Mutations in an antibody Fv against ferrous iron transport protein A

The binder covered a surface of bacterial ferrous iron transport protein A formed by helices, strands and the adjoining loops, where hydrophobic side chains lay among charged ones. All structures and binding effects described here were computed, and none was measured in the laboratory.

Target sequence: MTPLSNLPAGKSCIVQQLNGGHGFAARLAVLGFTVGTEITIIQNYGHGPVLVNIRGARVALGRGEATKIQVNPS

Starting design: VH: QVQLVQSGAEVKKPGASVKVSCRASGYTFTDYAMHWVRQAPGQGLEWMGWSLPKYELTNYTQKFQGRVTLTTDTSINTAYMELSRLRPDDTAVYYCARGSRIGDNLNEMAPWGQGTLVTVSS VL: QSVLTQPPSASGSPGQSVTISCTGTSNDDDGDDGVSWYQHHPGKAPKLMIYEDSKRPSGVPDRFSGSKSGNTASLTVSGLQAEDEADYYCNSEGFLARIVFGGGTKLTVL

The two are predicted to dock like this:
């Protein structure tokens, strides 16, 4: 299990856990960031936002947000 | 010289839509975010959203979800902001602003366009 | 959602220094949230004065300086001049990489 923010562009992964508070988890769940959901990294330069594909939608995550999403690489 | 040139002022009736253009020059259009920010009379700056042309990706403040559409045409280095179902309190000056190079912090905006006044009245 | 709070006004005499604050109220503990500052004269486009808390773009005089401590960023204008009279806004990145502006501070030069 590793933070989403550690994965490079092109990598796929499965959401395992959200390490934020209830409000954080609820707001991200609306966008499909729930346990078992597959995410593909579109771009991650190591700073600035992490761009991802989730359930066919493209989403930009702040780096702090991406760090709070724990995933298993596929 | 980096430059953003916006379309001219618009007068609209409530319920209509407006589409403001922002033509970019002097830099690689697809390497940078483009922001849209408005200022209503007597109010502060209000961020509306950004586009990342390279990824055809947009983001909006929740207030404008469902009413704002941000698009780009990379063949002519032009960004567009369309606001639908206009209300009188949408009367404002609308700015485009170039963001940071993609992969950097998005909250760095320079330069700005000259602004486009949109007046919504009966 | 993040909120950035600025005092609505500030003032100083020519030659003095004025500091404008910008305080976040979110529980965002991401240390990468840089603050930018903008100067806005009526009738003109805003101008970027400070980015990444303390950096100045080319062409911005060094009498404009920025700092950040905890959740509070500060813009200091030293050697105050009449043309510094303007509105000043901070911004930062908020939830889902959305941008938040502060409410603005009207700086008056007495």
């Amino acid at each position: 299990m590793t933070p989403l923010s550690n994965l490079p562009a092109g990598k796929s992964c499965i959401v395992q856990q959200l390490n934020g508070g209830h409000g954080f988890a609820a707001r991200l769940a609306v966008l499909g960031f729930t346990v078992g959901t597959e995410i593909t990294i579109i771009q991650n330069y190591g700073h600035g936002p992490v761009l991802v594909n989730i359930r066919g939608a493209r989403v930009a995550l702040g780096r702090g947000e991406a760090t709070k999403i724990q995933v298993n690489p596929s | 010289q980096v430059q953003l040139v916006q379309s001219g002022a618009e007068v609209k009736k409530p319920g209509a839509s407006v589409k403001v253009s922002c033509r970019a020059s002097g830099y690689t259009f697809t390497d940078y975010a483009m922001h849209w920010v408005r200022q209503a009379p007597g109010q502060g700056l209000e961020w509306m959203g950004w586009s990342l042309p390279k990824y055809e990706l947009t983001n909006y403040t929740q207030k404008f979800q469902g009413r704002v559409t941000l698009t780009t045409d990379t063949s002519i280095n032009t960004a567009y902001m369309e606001l639908s179902r206009l209300r009188p309190d949408d009367t404002a000056v609308y700015y485009c602003a170039r963001g940071s190079r993609i992969g950097d912090n998005l909250n760095e905006m320079a330069p700005w366009g000259q602004g486009t006044l949109v007046t919504v009245s009966s | 959602q993040s909120v950035l709070t600025q005092p609505p006004s500030a003032s100083g005499s020519p030659g003095q220094s004025v500091t404008i604050s910008c305080t976040g109220t979110s529980n965002d503990d991401d240390g990468d949230d840089g603050v930018s500052w903008y100067q806005h004269h009526p009738g003109k486009a805003p101008k970027l004065m400070i980015y990444e808390d303390s950096k100045r773009p080319s062409g911005v005089p060094d009498r404009f300086s920025g700092s950040k401590s905890g959740n509070t960023a500060s813009l200091t204008v030293s050697g105050l001049q009449a043309e510094d009279e303007a509105d000043y806004y901070c911004n930062s990145e908020g939830f889902l990489a959305r941008i938040v502006f502060g409410g603005g501070t009207k700086l008056t030069v007495l």

Binder residues are marked HC (heavy chain) or LC (light chain) and numbered sequentially along each chain; unmarked residues belong to the target. Each round mutated the template, the best design up to that point.

Round 1. As a variant of the template, HC L52W, Y55E and E56D with LC D29R was a weaker predicted binder. In CDR-H2, HC Trp52 lay against Tyr45 instead of Leu51, and HC Glu55 hydrogen-bonded to Gln43 but lacked the tyrosine's packing on Ile42, Gln43 and Leu51. In CDR-L1, charge reversal removed the salt bridge from LC Asp29 to Lys68.

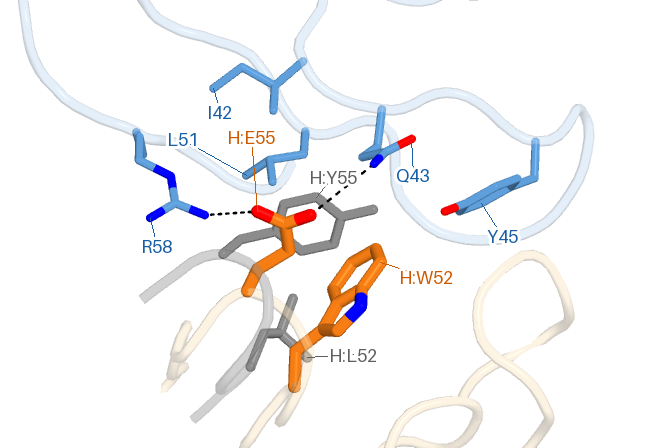
HC Y55E and L52W near Gln43, Tyr45 and Leu51, with old side chains gray, new ones orange and target residues blue. These views use one predicted model apiece and draw its polar contacts as dashes; the discussion ignores those that don't recur across predictions.

Round 2. The variant with HC E56D, LC D33G and LC A97Q was predicted to bind more weakly than the template. In CDR-L3, LC Gln97 reached beyond Pro49 to Ala60, Leu61 and Gly62, while LC Asp32 gained a salt bridge to Arg63. The concurrent loss of HC Leu52 from Leu51 and LC Phe95 from Glu65 did not clearly explain the decline.

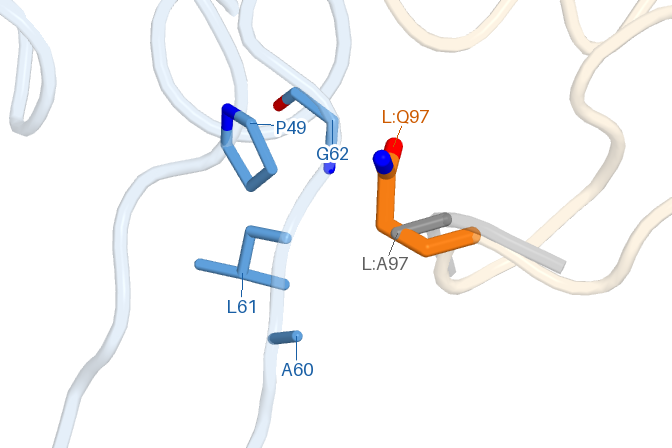
LC A97Q beside Pro49, Ala60, Leu61 and Gly62.

Round 3. With HC G103T, LC G94H and LC L96Y, the modelled hold on the target loosened greatly, and no reliable complex emerged. In the template, the backbone of HC Gly103 in CDR-H3 bonded to His47, and LC Leu96 rested on Leu31. All three replacements added bulk, which may have crowded the interface.

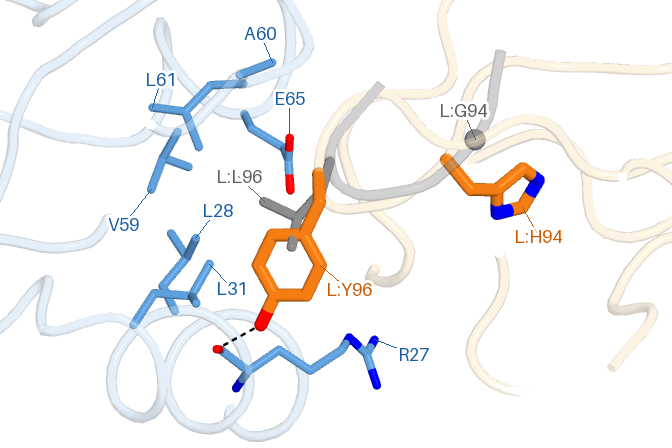
LC L96Y and G94H near Leu31 and Glu65.

Round 4. Predicted affinity for the variant with HC L57M, LC G31D and LC A97Q went up, and it became the template. Whereas HC Leu57 had packed only against Arg58, the longer, flexible methionine also covered Leu51, Val59 and Ala60. LC Gln97 repeated its round 2 contacts, including a hydrogen bond to the Gly62 backbone, and LC Asp31 made no stable contact. Broader packing plausibly contributed.

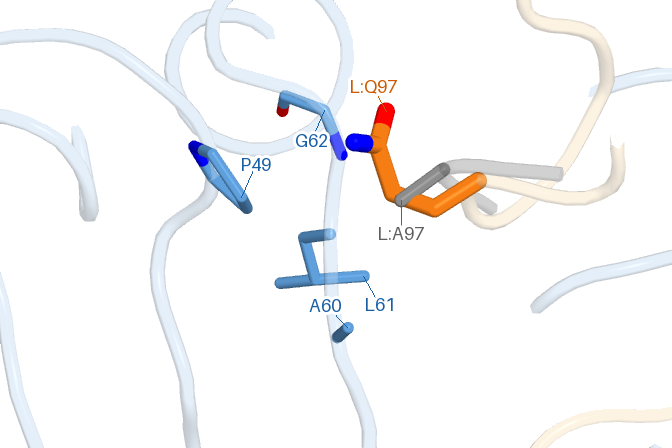
LC A97Q with Pro49 and the Ala60 to Gly62 segment.

Round 5. Against the target, HC K54E, HC L106R and LC L96V made for a far worse predicted binder, which could not be placed with confidence. HC Lys54 had only grazed Tyr45, but HC Leu106 had packed on Pro49 and LC Leu96 on Leu31. A charge beside the nonpolar proline ring was one possible cause.

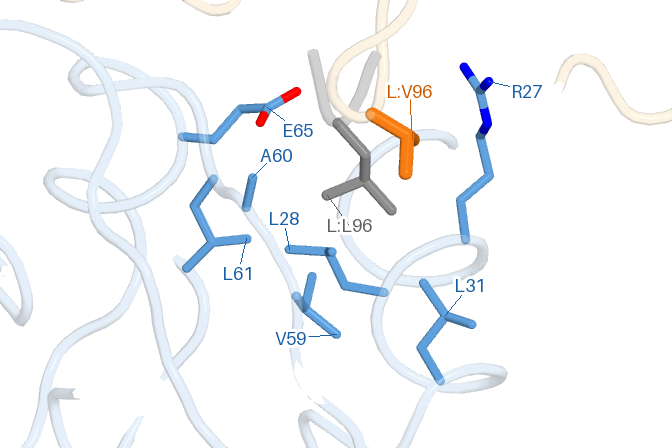
LC L96V, overlaid on the template's pose, near Leu31 and Val59.

Round 6. As a variant of the template, HC M57F and G103K with LC Q97A was predicted to be about equally effective and was not retained. HC Phe57 covered the same residues as methionine. HC Lys103 kept the backbone bond to His47 and met Tyr45, while LC Ala97 gave up the glutamine's packing and hydrogen bond. Gains and losses may have cancelled.

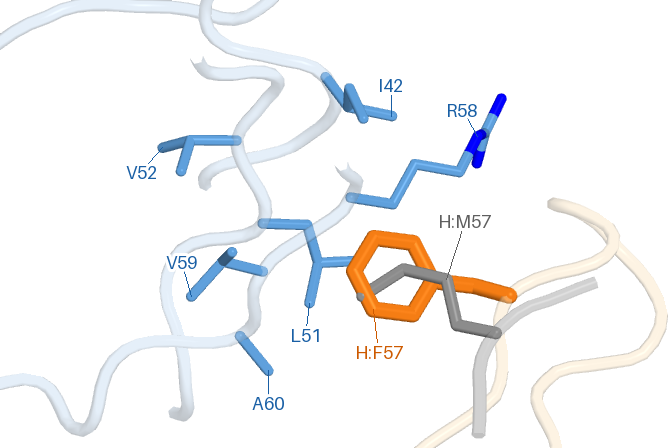
HC M57F beside Leu51, Arg58, Val59 and Ala60.

Round 7. The variant with HC Y55R, LC D29S and LC F95S was a much weaker predicted binder than the template, with no dependable binding geometry. Serine at LC 95 could hardly replace a ring that had lain against Phe24, Arg27 and Leu28. The mutations also put a positive charge near Arg58 and removed a negative one near Lys68.

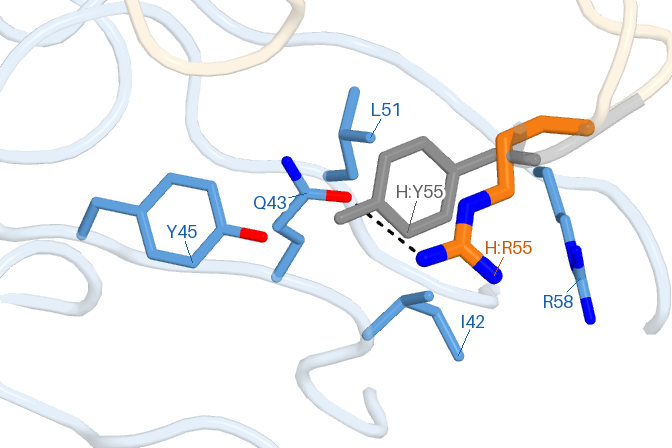
HC Y55R near Gln43, Leu51 and Arg58.

Round 8. With HC G103N, LC D28E and LC F95W, the predicted hold loosened. LC Glu28 gained a salt bridge to Arg27, and HC Asn103 reached Tyr45. The larger LC Trp95 kept Phe24 and Arg27 but exchanged Leu28 for Glu65, perhaps a poorer partner for an aromatic ring.

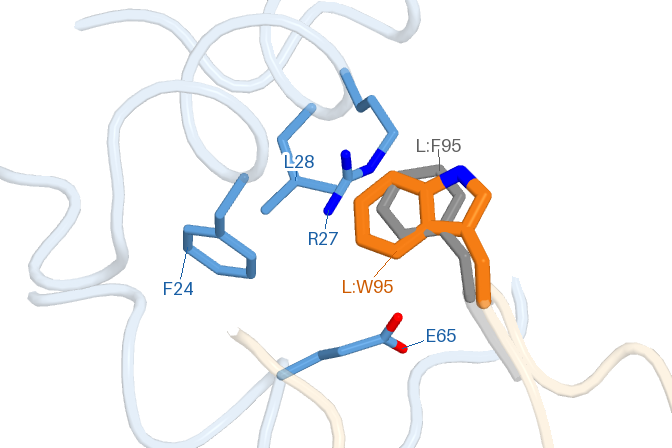
LC F95W among Phe24, Arg27, Leu28 and Glu65.

Round 9. Predicted affinity for the variant with HC E108P, LC D33G and LC E93P went up, and all three were carried forward. None of these positions steadily touched the target before or after. The hydrogen bond to His47 passed from HC Gly103 to HC Asp104, but contacts did not explain the gain. The prolines may have stiffened the CDR3 loops, or removing three acidic groups may have helped.

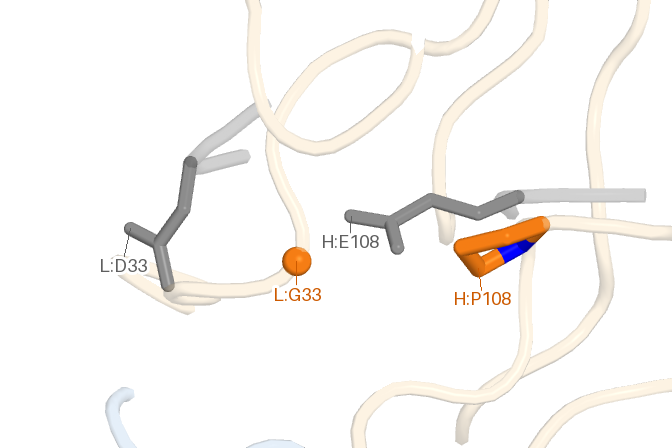
HC E108P and LC D33G, with no target residue close enough to be drawn.

Round 10. Against the target, HC L106R, LC D29P and LC D31S made for a much worse predicted binder, and its placement was uncertain. Arginine again replaced the leucine on Pro49. LC Asp29 had only brushed Gly64, Glu65 and Lys68 in this template, although proline could have distorted its loop.

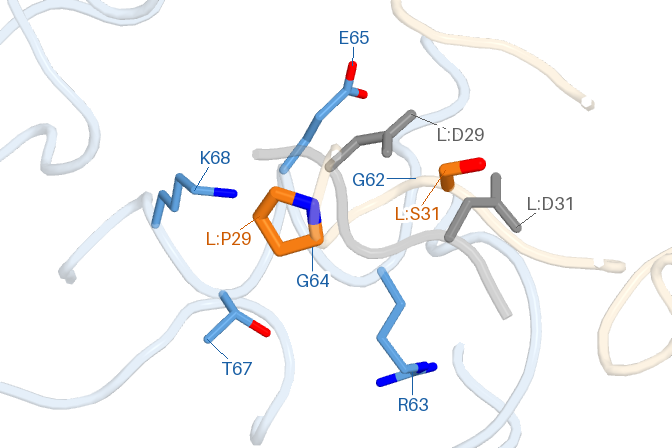
LC D29P and D31S, overlaid on the template's pose, near Gly64, Glu65 and Lys68.

Round 11. As a variant of the template, HC G103E with LC G33D and Q97V was about as effective in the prediction, so the template stood. HC Glu103 packed against Tyr45 and made a backbone bond to His47, where glycine had barely made contact. LC Val97 kept Ala60 but traded Pro49 and Gly62 for Leu61. Both sites appeared fairly tolerant.

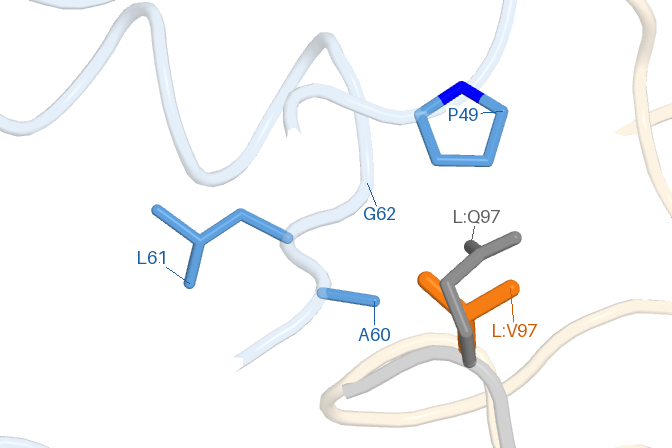
LC Q97V beside Pro49, Ala60, Leu61 and Gly62.

Round 12. The variant with HC L52W, HC L106K, LC D30L and LC F95Y was predicted to bind far more weakly and yielded no credible complex. Lysine placed another positive charge at the Pro49 contact, tryptophan enlarged the side chain on Leu51, and tyrosine added a hydroxyl to the ring on Phe24 and Leu28. Their effects could not be separated.

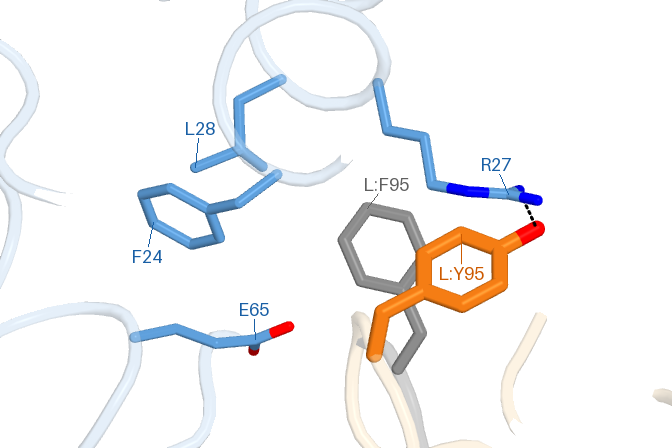
LC F95Y near Phe24, Arg27 and Leu28.

Round 13. With HC Y55E, HC L106M, LC D28P and LC L96V, the modelled hold tightened, giving a new template. HC Met106 preserved the nonpolar contact with Pro49. LC Val96 kept Leu31 and the backbone bond to Glu65 and added Val59, while LC Asn27 gained a hydrogen bond to Glu65. HC Glu55 retained only the backbone bond to Arg58, and LC Pro28 merely grazed Lys68. Thus neither Y55E nor L96V, both present in earlier weaker variants, precluded a gain.

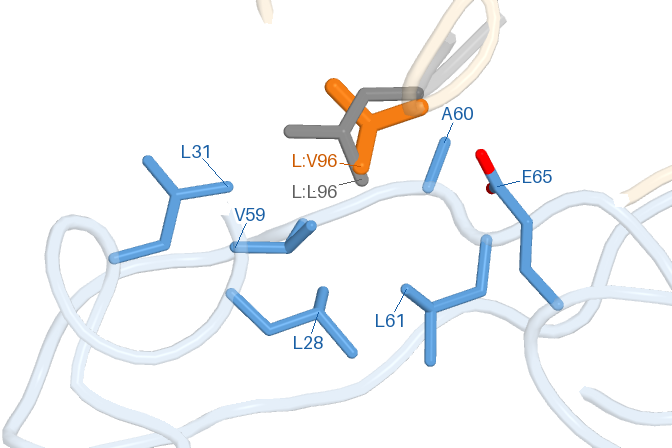
LC L96V beside Leu31, Val59 and Glu65.

Round 14. Predicted affinity for the variant with HC E55Y, HC G103L, LC P93A and LC V96L went down. HC Tyr55 recovered its packing, LC Leu96 matched the valine's contacts, and HC Leu103 packed on Gln43, Tyr45 and Leu51. However, the HC 103 bond to His47 and the LC Asp29 salt bridge to Lys68 disappeared, possibly outweighing the added packing.

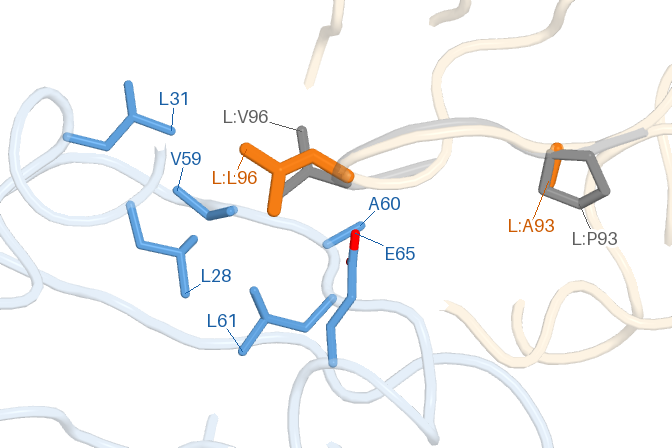
LC V96L and P93A near Leu31, Val59 and Glu65.

Round 15. Against the target, LC P28Y, D29Y, F95V and R98G made for a far worse predicted binder, with no trustworthy placement. In this template, LC Asp29 engaged Gly21, Phe24, Glu65 and Lys68, and LC Phe95 spanned Phe24, Arg27, Leu28 and Leu31. Replacing both probably removed important anchors.

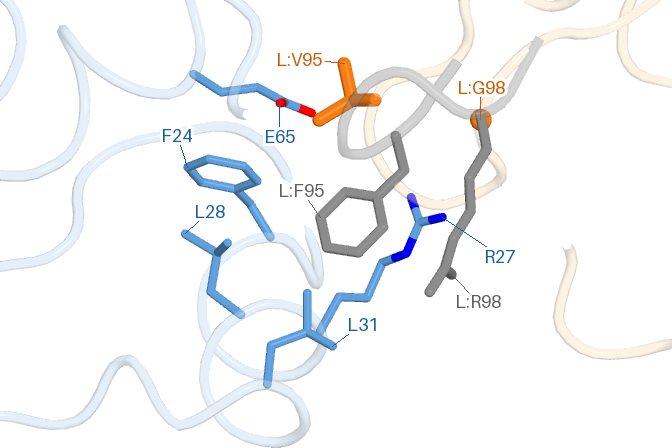
LC F95V and R98G, overlaid on the template's pose, near Phe24, Leu28 and Leu31.

Round 16. As a variant of the template, HC G103L and D104F with LC D29E was a much weaker predicted binder whose position remained unresolved. Glutamate preserved the charge at LC 29 but may have been too long to bridge the Gly21 backbone and Lys68. The two bulky CDR-H3 residues near His47 were equally plausible causes.

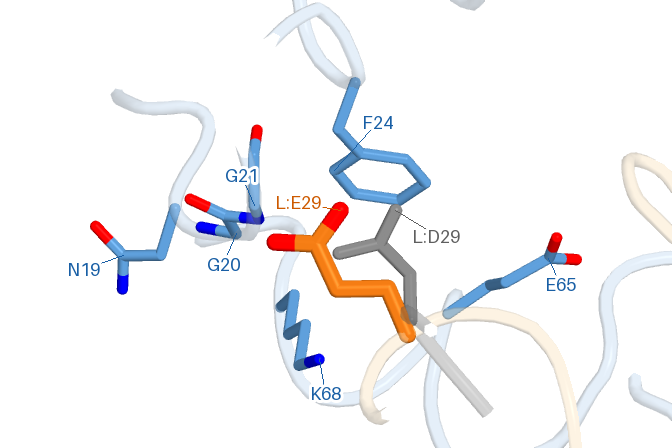
LC D29E, overlaid on the template's pose, near Gly21, Phe24 and Lys68.

Round 17. The variant with HC E55N and LC P28S, G94N and F95Y was predicted to be far weaker than the template, again without a reliable complex. The HC Glu55 bond to Arg58 had involved only its backbone. Suspicion therefore fell more on the hydroxyl at LC 95 and the loss of the flexible LC Gly94 beside it.

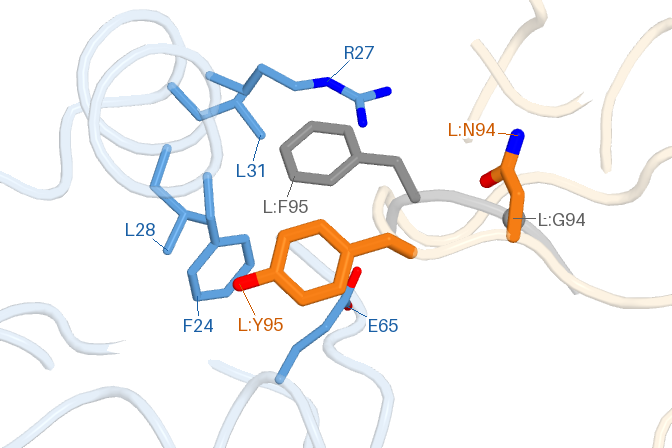
LC F95Y and G94N, overlaid on the template's pose, near Phe24, Leu28 and Glu65.

Round 18. With HC W50F, E56Q and G103Q and LC G94R, the predicted hold loosened sharply. HC Phe50 scarcely reached Ala60, on which tryptophan had packed, while HC Gln103 added packing on Tyr45 and His47. LC Arg94 only skimmed Glu65, but LC Asn27 lost its bond to Glu65 and LC Asp30 its packing on Gly64, suggesting that CDR-L1 had shifted.

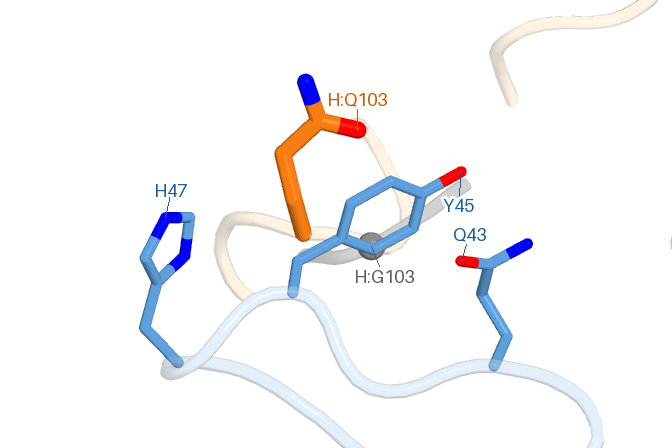
HC G103Q beside Gln43, Tyr45 and His47.

The round 13 design was the best overall, with a confidently modelled interface and far stronger predicted binding than the starting design. It carried HC Y55E, L57M, L106M and E108P and LC D28P, G31D, D33G, E93P, L96V and A97Q.

Final design: VH: QVQLVQSGAEVKKPGASVKVSCRASGYTFTDYAMHWVRQAPGQGLEWMGWSLPKEEMTNYTQKFQGRVTLTTDTSINTAYMELSRLRPDDTAVYYCARGSRIGDNMNPMAPWGQGTLVTVSS VL: QSVLTQPPSASGSPGQSVTISCTGTSNPDDDDGGVSWYQHHPGKAPKLMIYEDSKRPSGVPDRFSGSKSGNTASLTVSGLQAEDEADYYCNSPGFVQRIVFGGGTKLTVL

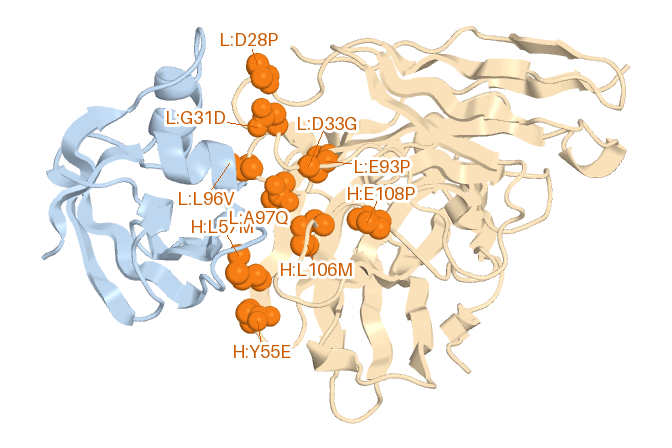
The final complex, with the target pale blue, the binder pale orange and side chains that differ from the start as orange spheres.

Because mutations always came in groups, the preferences of individual positions remained inferences. On the helical surface, the predictions favored phenylalanine at LC 95 against Phe24, Arg27, Leu28 and Leu31, an aliphatic residue at LC 96 against Leu31 and Val59, and aspartate at LC 29 between Gly21 and Lys68. LC Asn27 and Asp30 supplied further hydrogen bonds, to Glu65 and Gly64.

Across the strands and the neighboring loop, they favored HC Trp50 on Ala60, methionine or phenylalanine at HC 57 over Leu51, Arg58 and Val59, and an uncharged, nonpolar side chain at HC 106 on Pro49. HC 55 and 103 bonded through their backbones to Arg58 and His47 and, like LC 97, accepted some variation. Prolines at HC 108 and LC 93 accompanied a predicted gain without touching the target.

The predictions argued against a positive charge at HC 106, tryptophan at HC 52, and replacing LC Asp29, Gly94 or Phe95, since every variant with such a mutation fared worse.